The target is the periplasmic heavy metal sensor from a candidate division WOR-3 bacterium.

Target sequence: MKKIIFLVLPILLLFAQEEFERKDPREIIERVRIYKLTEALDLSEEQAAKLFPHLKEMRKNEQEFQRQRMELLKDLKDLLNRKADESEIIKVLNRYQELQKKRMESQINEIEGIKKILTPEQQAKFLIFQEEFEQEIRELIKEVRSRHRFQPK

Starting minibinder sequence: SLLRLALLLAIAVIEAQESGEKDPQGVVKVANDFVKDVVRENNVSDDDKAVMRGMLKNAVGNLGLQADEEEFDSLV

A model of the two together, with the target as the first chain:
């Protein structure tokens, strides 16, 4: 009980100190992820200072990929709706393929960056943590939905 | 446990936003019910309950939700 209060209280007090500004709930999830990751990997201050800007850039790159992917899928839907020529469809399919290739290359470079910061043991813990945290988020979504049905008024 | 509360609040806000619900009562209810479960499961002292209620009110406010103070008192 006492150790849990000391670990969590600073995070809740951070939430309490900004009464005039609305916080993005996705940013809160990321702050909890950062806290839990630091503890799970036993990161040094130096490692944390290098790792977290790198992870932020990785998240930004993934968001940009998803944005571009959704645009290409919308383009394909529009082409199919107006029964466009196959040559137009092929062009968008090639752009989708190239986007996925660029994502793969980016992910390889991102992994190499992590290897320069983390020990092999920490790298293994990082991979395990990412899966377990995503599982916790999915379980919490189920719990939220079981407690209240959200619907428009 | 309290980190789990922070995650639960954030997820409840996301669910409310995606559904189009404009009333914060659903988020407050989810959060308060979770706190009640923690209190029951851990035999929390009255002093610790008061601290948890204050943290909950502040966390809800910082997420940009306005809820009746009476709702917190009746649910926690």
């Amino acid at each position: 009980m006492k150790k849990i209060i000391f670990l969590v209280l600073p995070i809740l007090l951070l939430f309490a100190q900004e009464e005039f500004e609305r916080k993005d709930p996705r940013e809160i999830i990321e702050r909890v992820r950062i806290y839990k990751l630091t503890e799970a990997l036993d990161l040094s201050e130096e490692q944390a200072a290098k790792l977290f800007p790198h992870l932020k850039e990785m998240r930004k790159n993934e968001q940009e990929f998803q944005r571009q992917r959704m645009e290409l899928l919308k383009d394909l839907k529009d082409l199919l709706n107006r029964k466009a020529d196959e040559s137009e469809i092929i062009k968008v399919l090639n752009r989708y393929q190239e986007l996925q290739k660029k994502r793969m290359e980016s992910q390889i470079n991102e992994i190499e960056g992590i290897k320069k910061i983390l020990t092999p043991e920490q790298q293994a813990k990082f991979l395990i943590f990412q899966e377990e945290f995503e599982q916790e988020i999915r379980e919490l979504i189920k719990e939220v939905r079981s407690r209240h049905r959200f619907q428009p008024k | 446990s309290l980190l789990r509360l922070a995650l639960l609040l954030a997820i409840a806000v996301i669910e409310a936003q995606e559904s189009g619900e404009k009333d914060p009562q659903g988020v407050v209810k989810v959060a308060n019910d979770f706190v009640k479960d923690v209190v029951r499961e851990n035999n929390v002292s009255d002093d610790d309950k008061a601290v948890m209620r204050g943290m909950l009110k502040n966390a809800v406010g910082n997420l940009g939700l306005q809820a009746d103070e009476e709702e917190f008192d009746s649910l926690v």

All structures and binding effects described here were computed, and experiments might show something different.

The first trial was R4F, in the binder's first helix, and with it predicted binding came out weaker than for the starting design. The arginine had formed salt bridges with the target's E136 and E143 while resting against L140 between them. A phenyl ring could cover a leucine but has no charge to offer two carboxylates, which may explain the loss. The variant could not be placed reliably on the target, so the ring's contacts remained unknown, and R4 stayed.

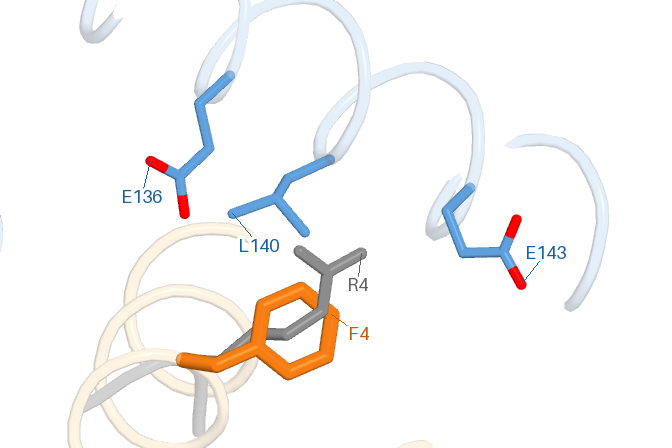
R4F beside target E136, L140 and E143, with the old side chain in gray, the new one in orange and target residues in blue. These views use one predicted model apiece and draw its polar contacts as dashes; the text goes by what most predictions agree on, which may be fewer bonds.

In silico, L8K, one turn along the same helix, lowered affinity for the target. The leucine had lain against target L140 and E143. The lysine still reached L140 and made a salt bridge with E143, but it also brought its positive charge near target R147. The binder shifted, losing among other contacts the bridge from its R4 to target E136. Repulsion and disturbed packing probably outweighed the new ion pair, and the leucine was retained.

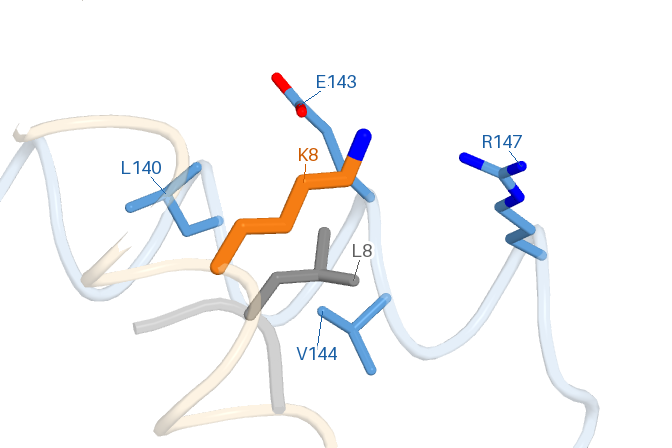
L8K with target L140, E143, V144 and R147.

Predicted affinity following L3F, near the start of the first helix, was maintained. The leucine had touched target V8, I11, Y35 and K36; the phenylalanine kept the latter two and exchanged the others for V32. Elsewhere, binder D48 picked up target I5. This looked like an even trade of hydrophobic surface, and the replacement was not carried forward.

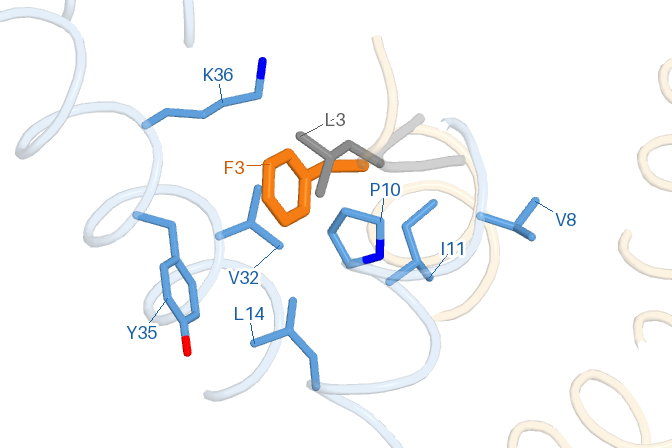
L3F among target V8, P10, I11, L14, V32, Y35 and K36.

The V30E variant, altered in the second helix, lost predicted affinity. The valine had sat against target V144 and R147, whereas the glutamate only grazed R147, H148 and F150. One might have expected an acid to pair with that arginine, but no salt bridge formed, and binder E21 also lost its hydrogen bond to target H148. The likely cost was giving up nonpolar packing for a charge without a partner, so V30 stayed.

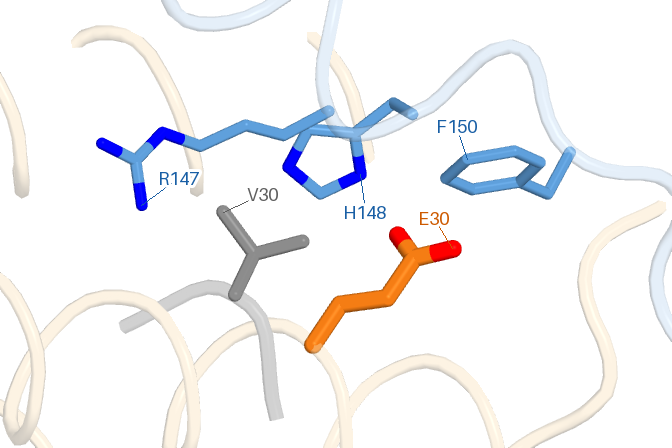
V30E near target R147, H148 and F150, with the old binder laid onto the new pose.

With E21R, in the loop between the binder's first two helices, computed binding came out about equal to that of the best design so far. The glutamate had touched target F150 and hydrogen bonded to H148 and the backbone of Q151. The arginine merely brushed Q151. However, binder D23 took over both the H148 bond and the F150 contact, which may be why the charge reversal was tolerated. It was not adopted.

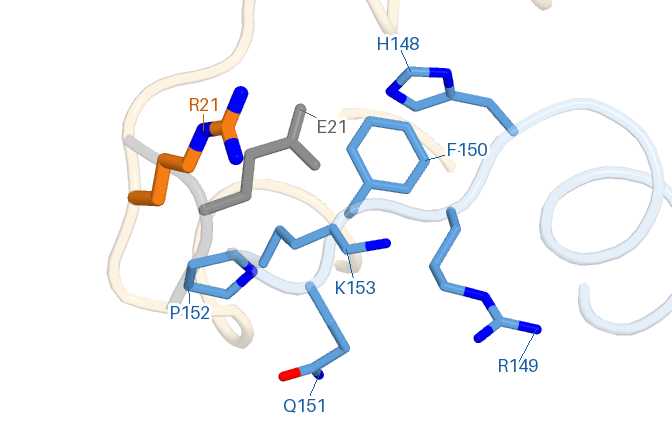
E21R alongside target H148, R149, F150, Q151, P152 and K153.

Back in the first helix, A12S was predicted to lower affinity. The alanine's methyl group had rested on target V144, while the serine made only glancing contact with V144, H148 and F150. Binder V30 also came away from V144, and the polar links from binder R4 to target E136 and from binder E21 to target H148 disappeared. A hydroxyl is costly to strip of water and probably suited this nonpolar spot poorly. The serine was discarded.

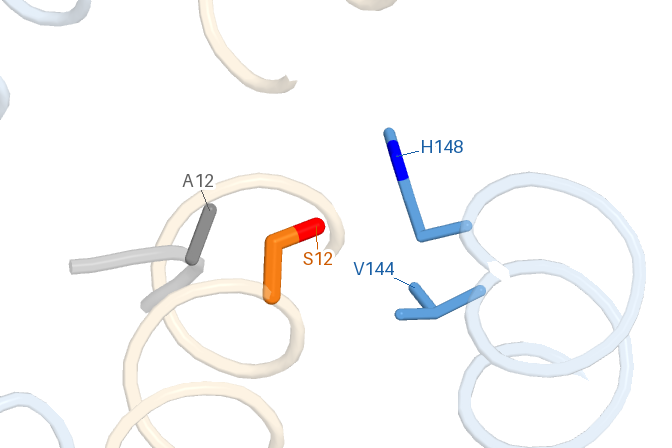
A12S with target V144 and H148, the old binder superposed on the new pose.

Modelled affinity following E15R, also in the first helix, decreased sharply against the best design so far. The glutamate had formed a salt bridge with target R145 and fitted against V144, R145 and F150. No dependable pose emerged for the variant, so the explanation rested on the old contacts: the reversal removed an ion pair and would presumably have set one arginine against another. The binder kept E15.

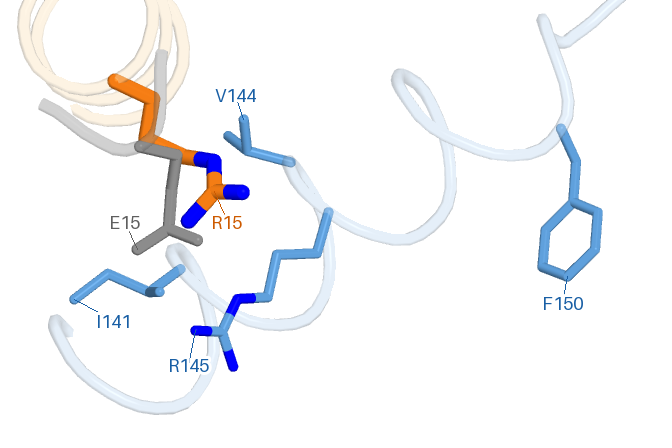
E15R with target I141, V144, R145 and F150.

The M55F variant, changed in the third helix, lost affinity in the prediction. The flexible methionine had contacted target L9 and L12, but the ring met L13 instead and the binder moved. Binder E41 gained a salt bridge with target R147, while binder E21 left H148 and F150 and binder R4 left E136. Since both side chains are hydrophobic, shape was the likelier problem, with the rigid ring perhaps unable to follow the methionine's path. M55 was retained.

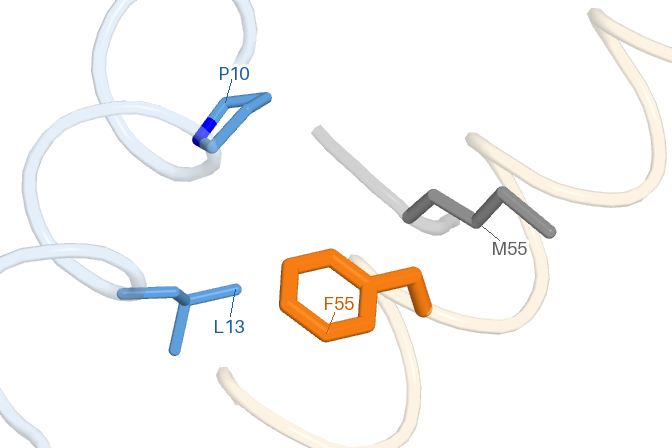
M55F near target P10 and L13, with the old binder overlaid on the new pose.

With E21S, predicted binding came out level with the best design so far. The serine kept the loop's contact with target F150 but made neither of the glutamate's hydrogen bonds, and binder D23 again stepped in at target H148. A long basic residue and a small polar one had now both been tolerated, suggesting that the loop could compensate for losing this glutamate. The design was left unchanged.

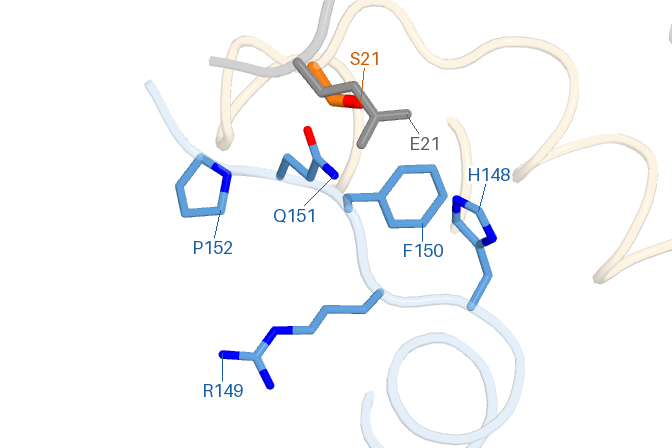
E21S beside target H148, R149, F150, Q151 and P152.

In silico, V30L did not appreciably alter affinity. The longer side chain left target V144, kept R147 and reached H148 and F150, while binder F34 also came against R147. Set against that, binder R4 lost target E136 and binder N62 lost target F15. Taken with V30E, this suggested that nonpolar character mattered more at position 30 than exact size. The valine remained.

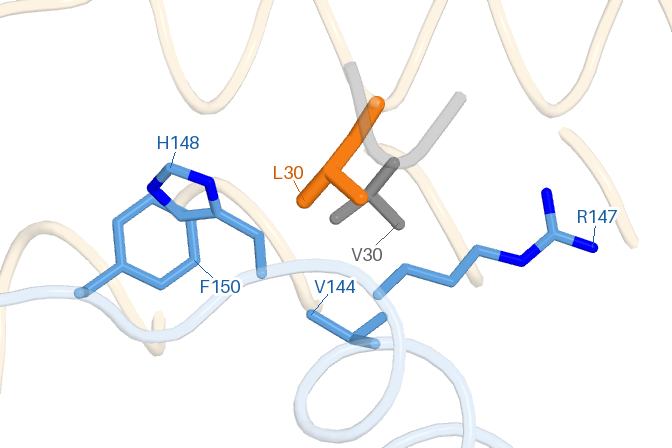
V30L with target V144, R147, H148 and F150.

Computed affinity following A16L, late in the binder's first helix, held steady. Alanine and leucine both lay against target F150, so the extra carbons found no new partner. Around them, binder V30 gained contact with target H148 and F150 as binder E21 lost both. The contacts seemed to have been redistributed with no net benefit, and the leucine was not taken up.

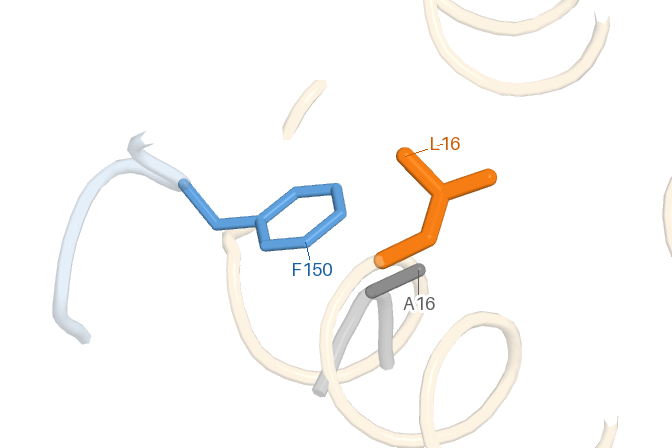
A16L next to target F150.

The A10V variant, in the middle of the first helix, lost predicted affinity. The valine touched the same target residues as the alanine, namely P25, I28 and I29. Its neighbours fared differently, with binder L7 parting from target F133 and binder V13 from target P25. A plausible reading was that the alanine already filled the space, and a branched side chain propped the helix away from the surface. A10 stayed.

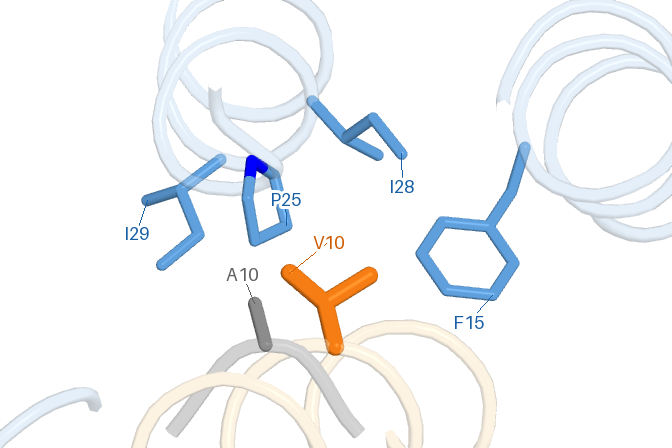
A10V among target F15, P25, I28 and I29.

With E18A, toward the end of the first helix, modelled binding came out about the same as for the best design so far. The glutamate's salt bridge with target R26 was gone, and the alanine made no lasting contact in its place. Ion pairs open to solvent often contribute little, which may have been the case here. The replacement was set aside.

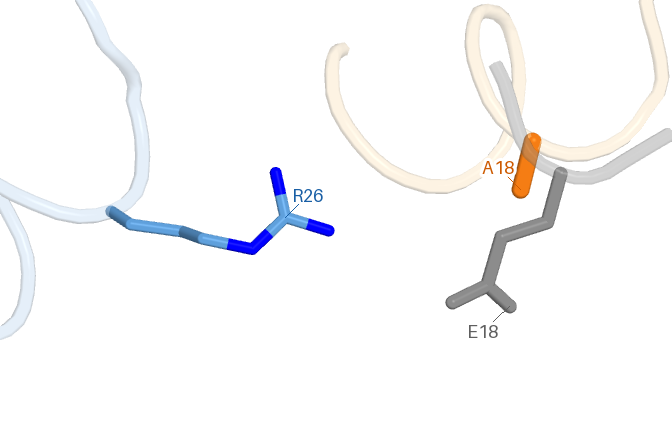
E18A with target R26.

G54F, in the third helix, was predicted to raise affinity for the target. The glycine had made no persistent contact, whereas the phenylalanine reached target L12, and binder L63 additionally settled against target P25. The ring probably helped by covering hydrophobic surface that glycine could not reach, and replacing a glycine may also have steadied the helix. G54F was carried forward as the best design so far.

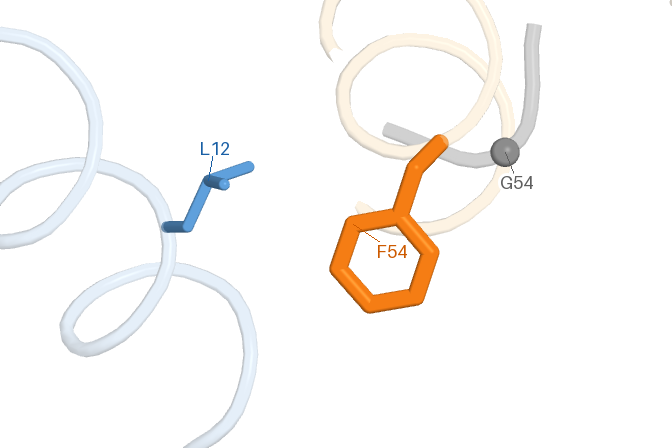
G54F with target L12.

Predicted affinity following G61S, with the G54F design as reference, was maintained. This was another glycine in the third helix, but neither it nor the serine engaged the target in any sustained way. With no contact made or broken, the interface apparently had little to respond to, and G61 was kept.

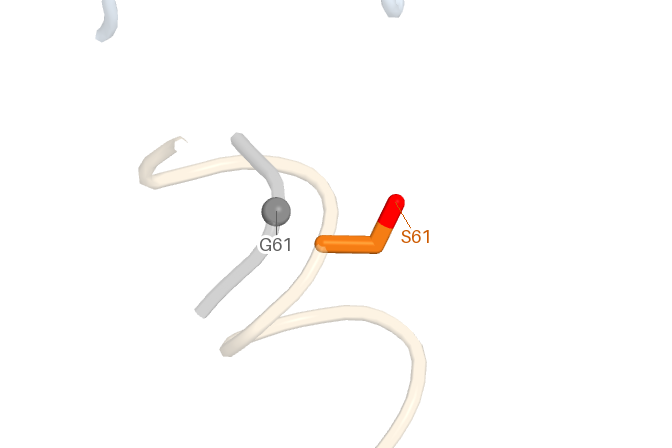
G61S, with no target residue close enough to be drawn.

The K29V variant, made in the second helix of the G54F design, lost computed affinity. In this background the lysine only skimmed target R147, and so did the valine. Farther off, binder N62 gained packing and a backbone hydrogen bond at target A16, while binder L63 lost target P25. These contacts did not clearly explain the result, although valine's modest helix propensity could have contributed. The lysine stayed.

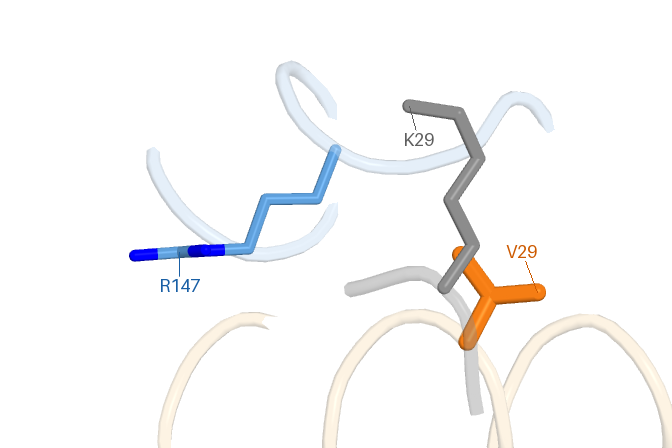
K29V near target R147.

With A12V added to the G54F design, predicted binding came out stronger. Like the alanine, the valine rested on target V144. Nearby, binder V27 gained target H148 and F150, and binder V30 gained H148. Some contacts were given up: binder R4 with target E136, binder L8 with target V144, and binder I11 with target I137. Considered alongside A12S, the result suggested that this position preferred a nonpolar group and had room for a somewhat larger one. A12V was kept.

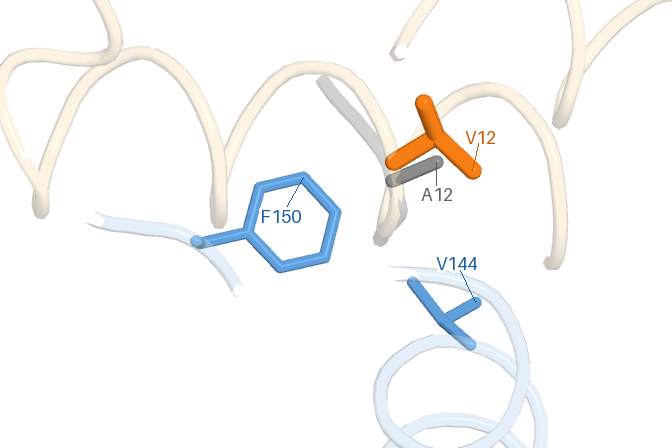
A12V with target V144 and F150.

The best design overall was therefore A12V/G54F, which had a confidently modelled interface and was predicted to bind far better than the starting design.

Final sequence: SLLRLALLLAIVVIEAQESGEKDPQGVVKVANDFVKDVVRENNVSDDDKAVMRFMLKNAVGNLGLQADEEEFDSLV

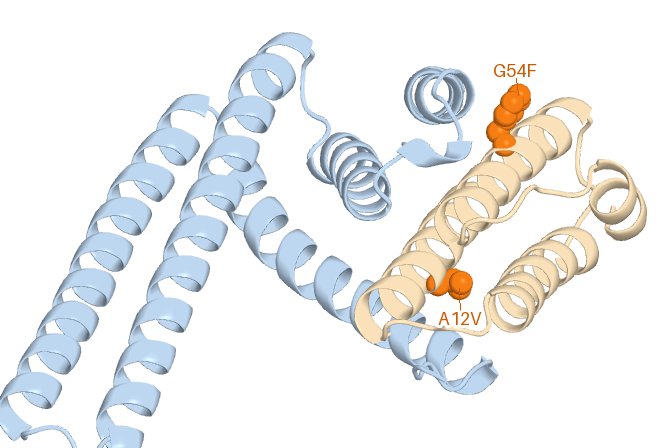
The whole final complex, with the target in pale blue, the binder in pale orange and the side chains changed by A12V/G54F as orange spheres.

Taken together, the predictions favored a binder whose first helix presented a long hydrophobic face. In the final complex, binder L3, L7, A10, V13 and I14 covered the target helix running from P25 to K36, while binder L7, L8, I11 and V12 met the stretch from target F133 to V144. Size preferences were local: alanine did better than valine at position 10, valine did better than alanine at 12, and larger residues at 3 and 16 brought nothing. Several of these positions, including 7 and 11, were never varied, so their importance was inferred from contacts alone.

On the other helices, the predictions favored valine or leucine at binder position 30, near target R147 and H148, along with phenylalanine at 54 and methionine at 55. The third helix's partners were less settled, since in the final complex binder F54 lay on target A16, binder M55 on target F15, and binder V51 had taken over target L12.

Among the charges, the models favored keeping an acid at binder position 15, opposite target R145, and arginine at 4, beside target E143. That arginine's bridge to target E136 appeared dispensable, as did the binder's glutamates at 18 and 21. The things to avoid, for predicted affinity, were polar or charged groups at the nonpolar positions 8, 12 and 30, extra bulk at 10, phenylalanine at 4 or 55, valine at 29 and, above all, arginine at 15.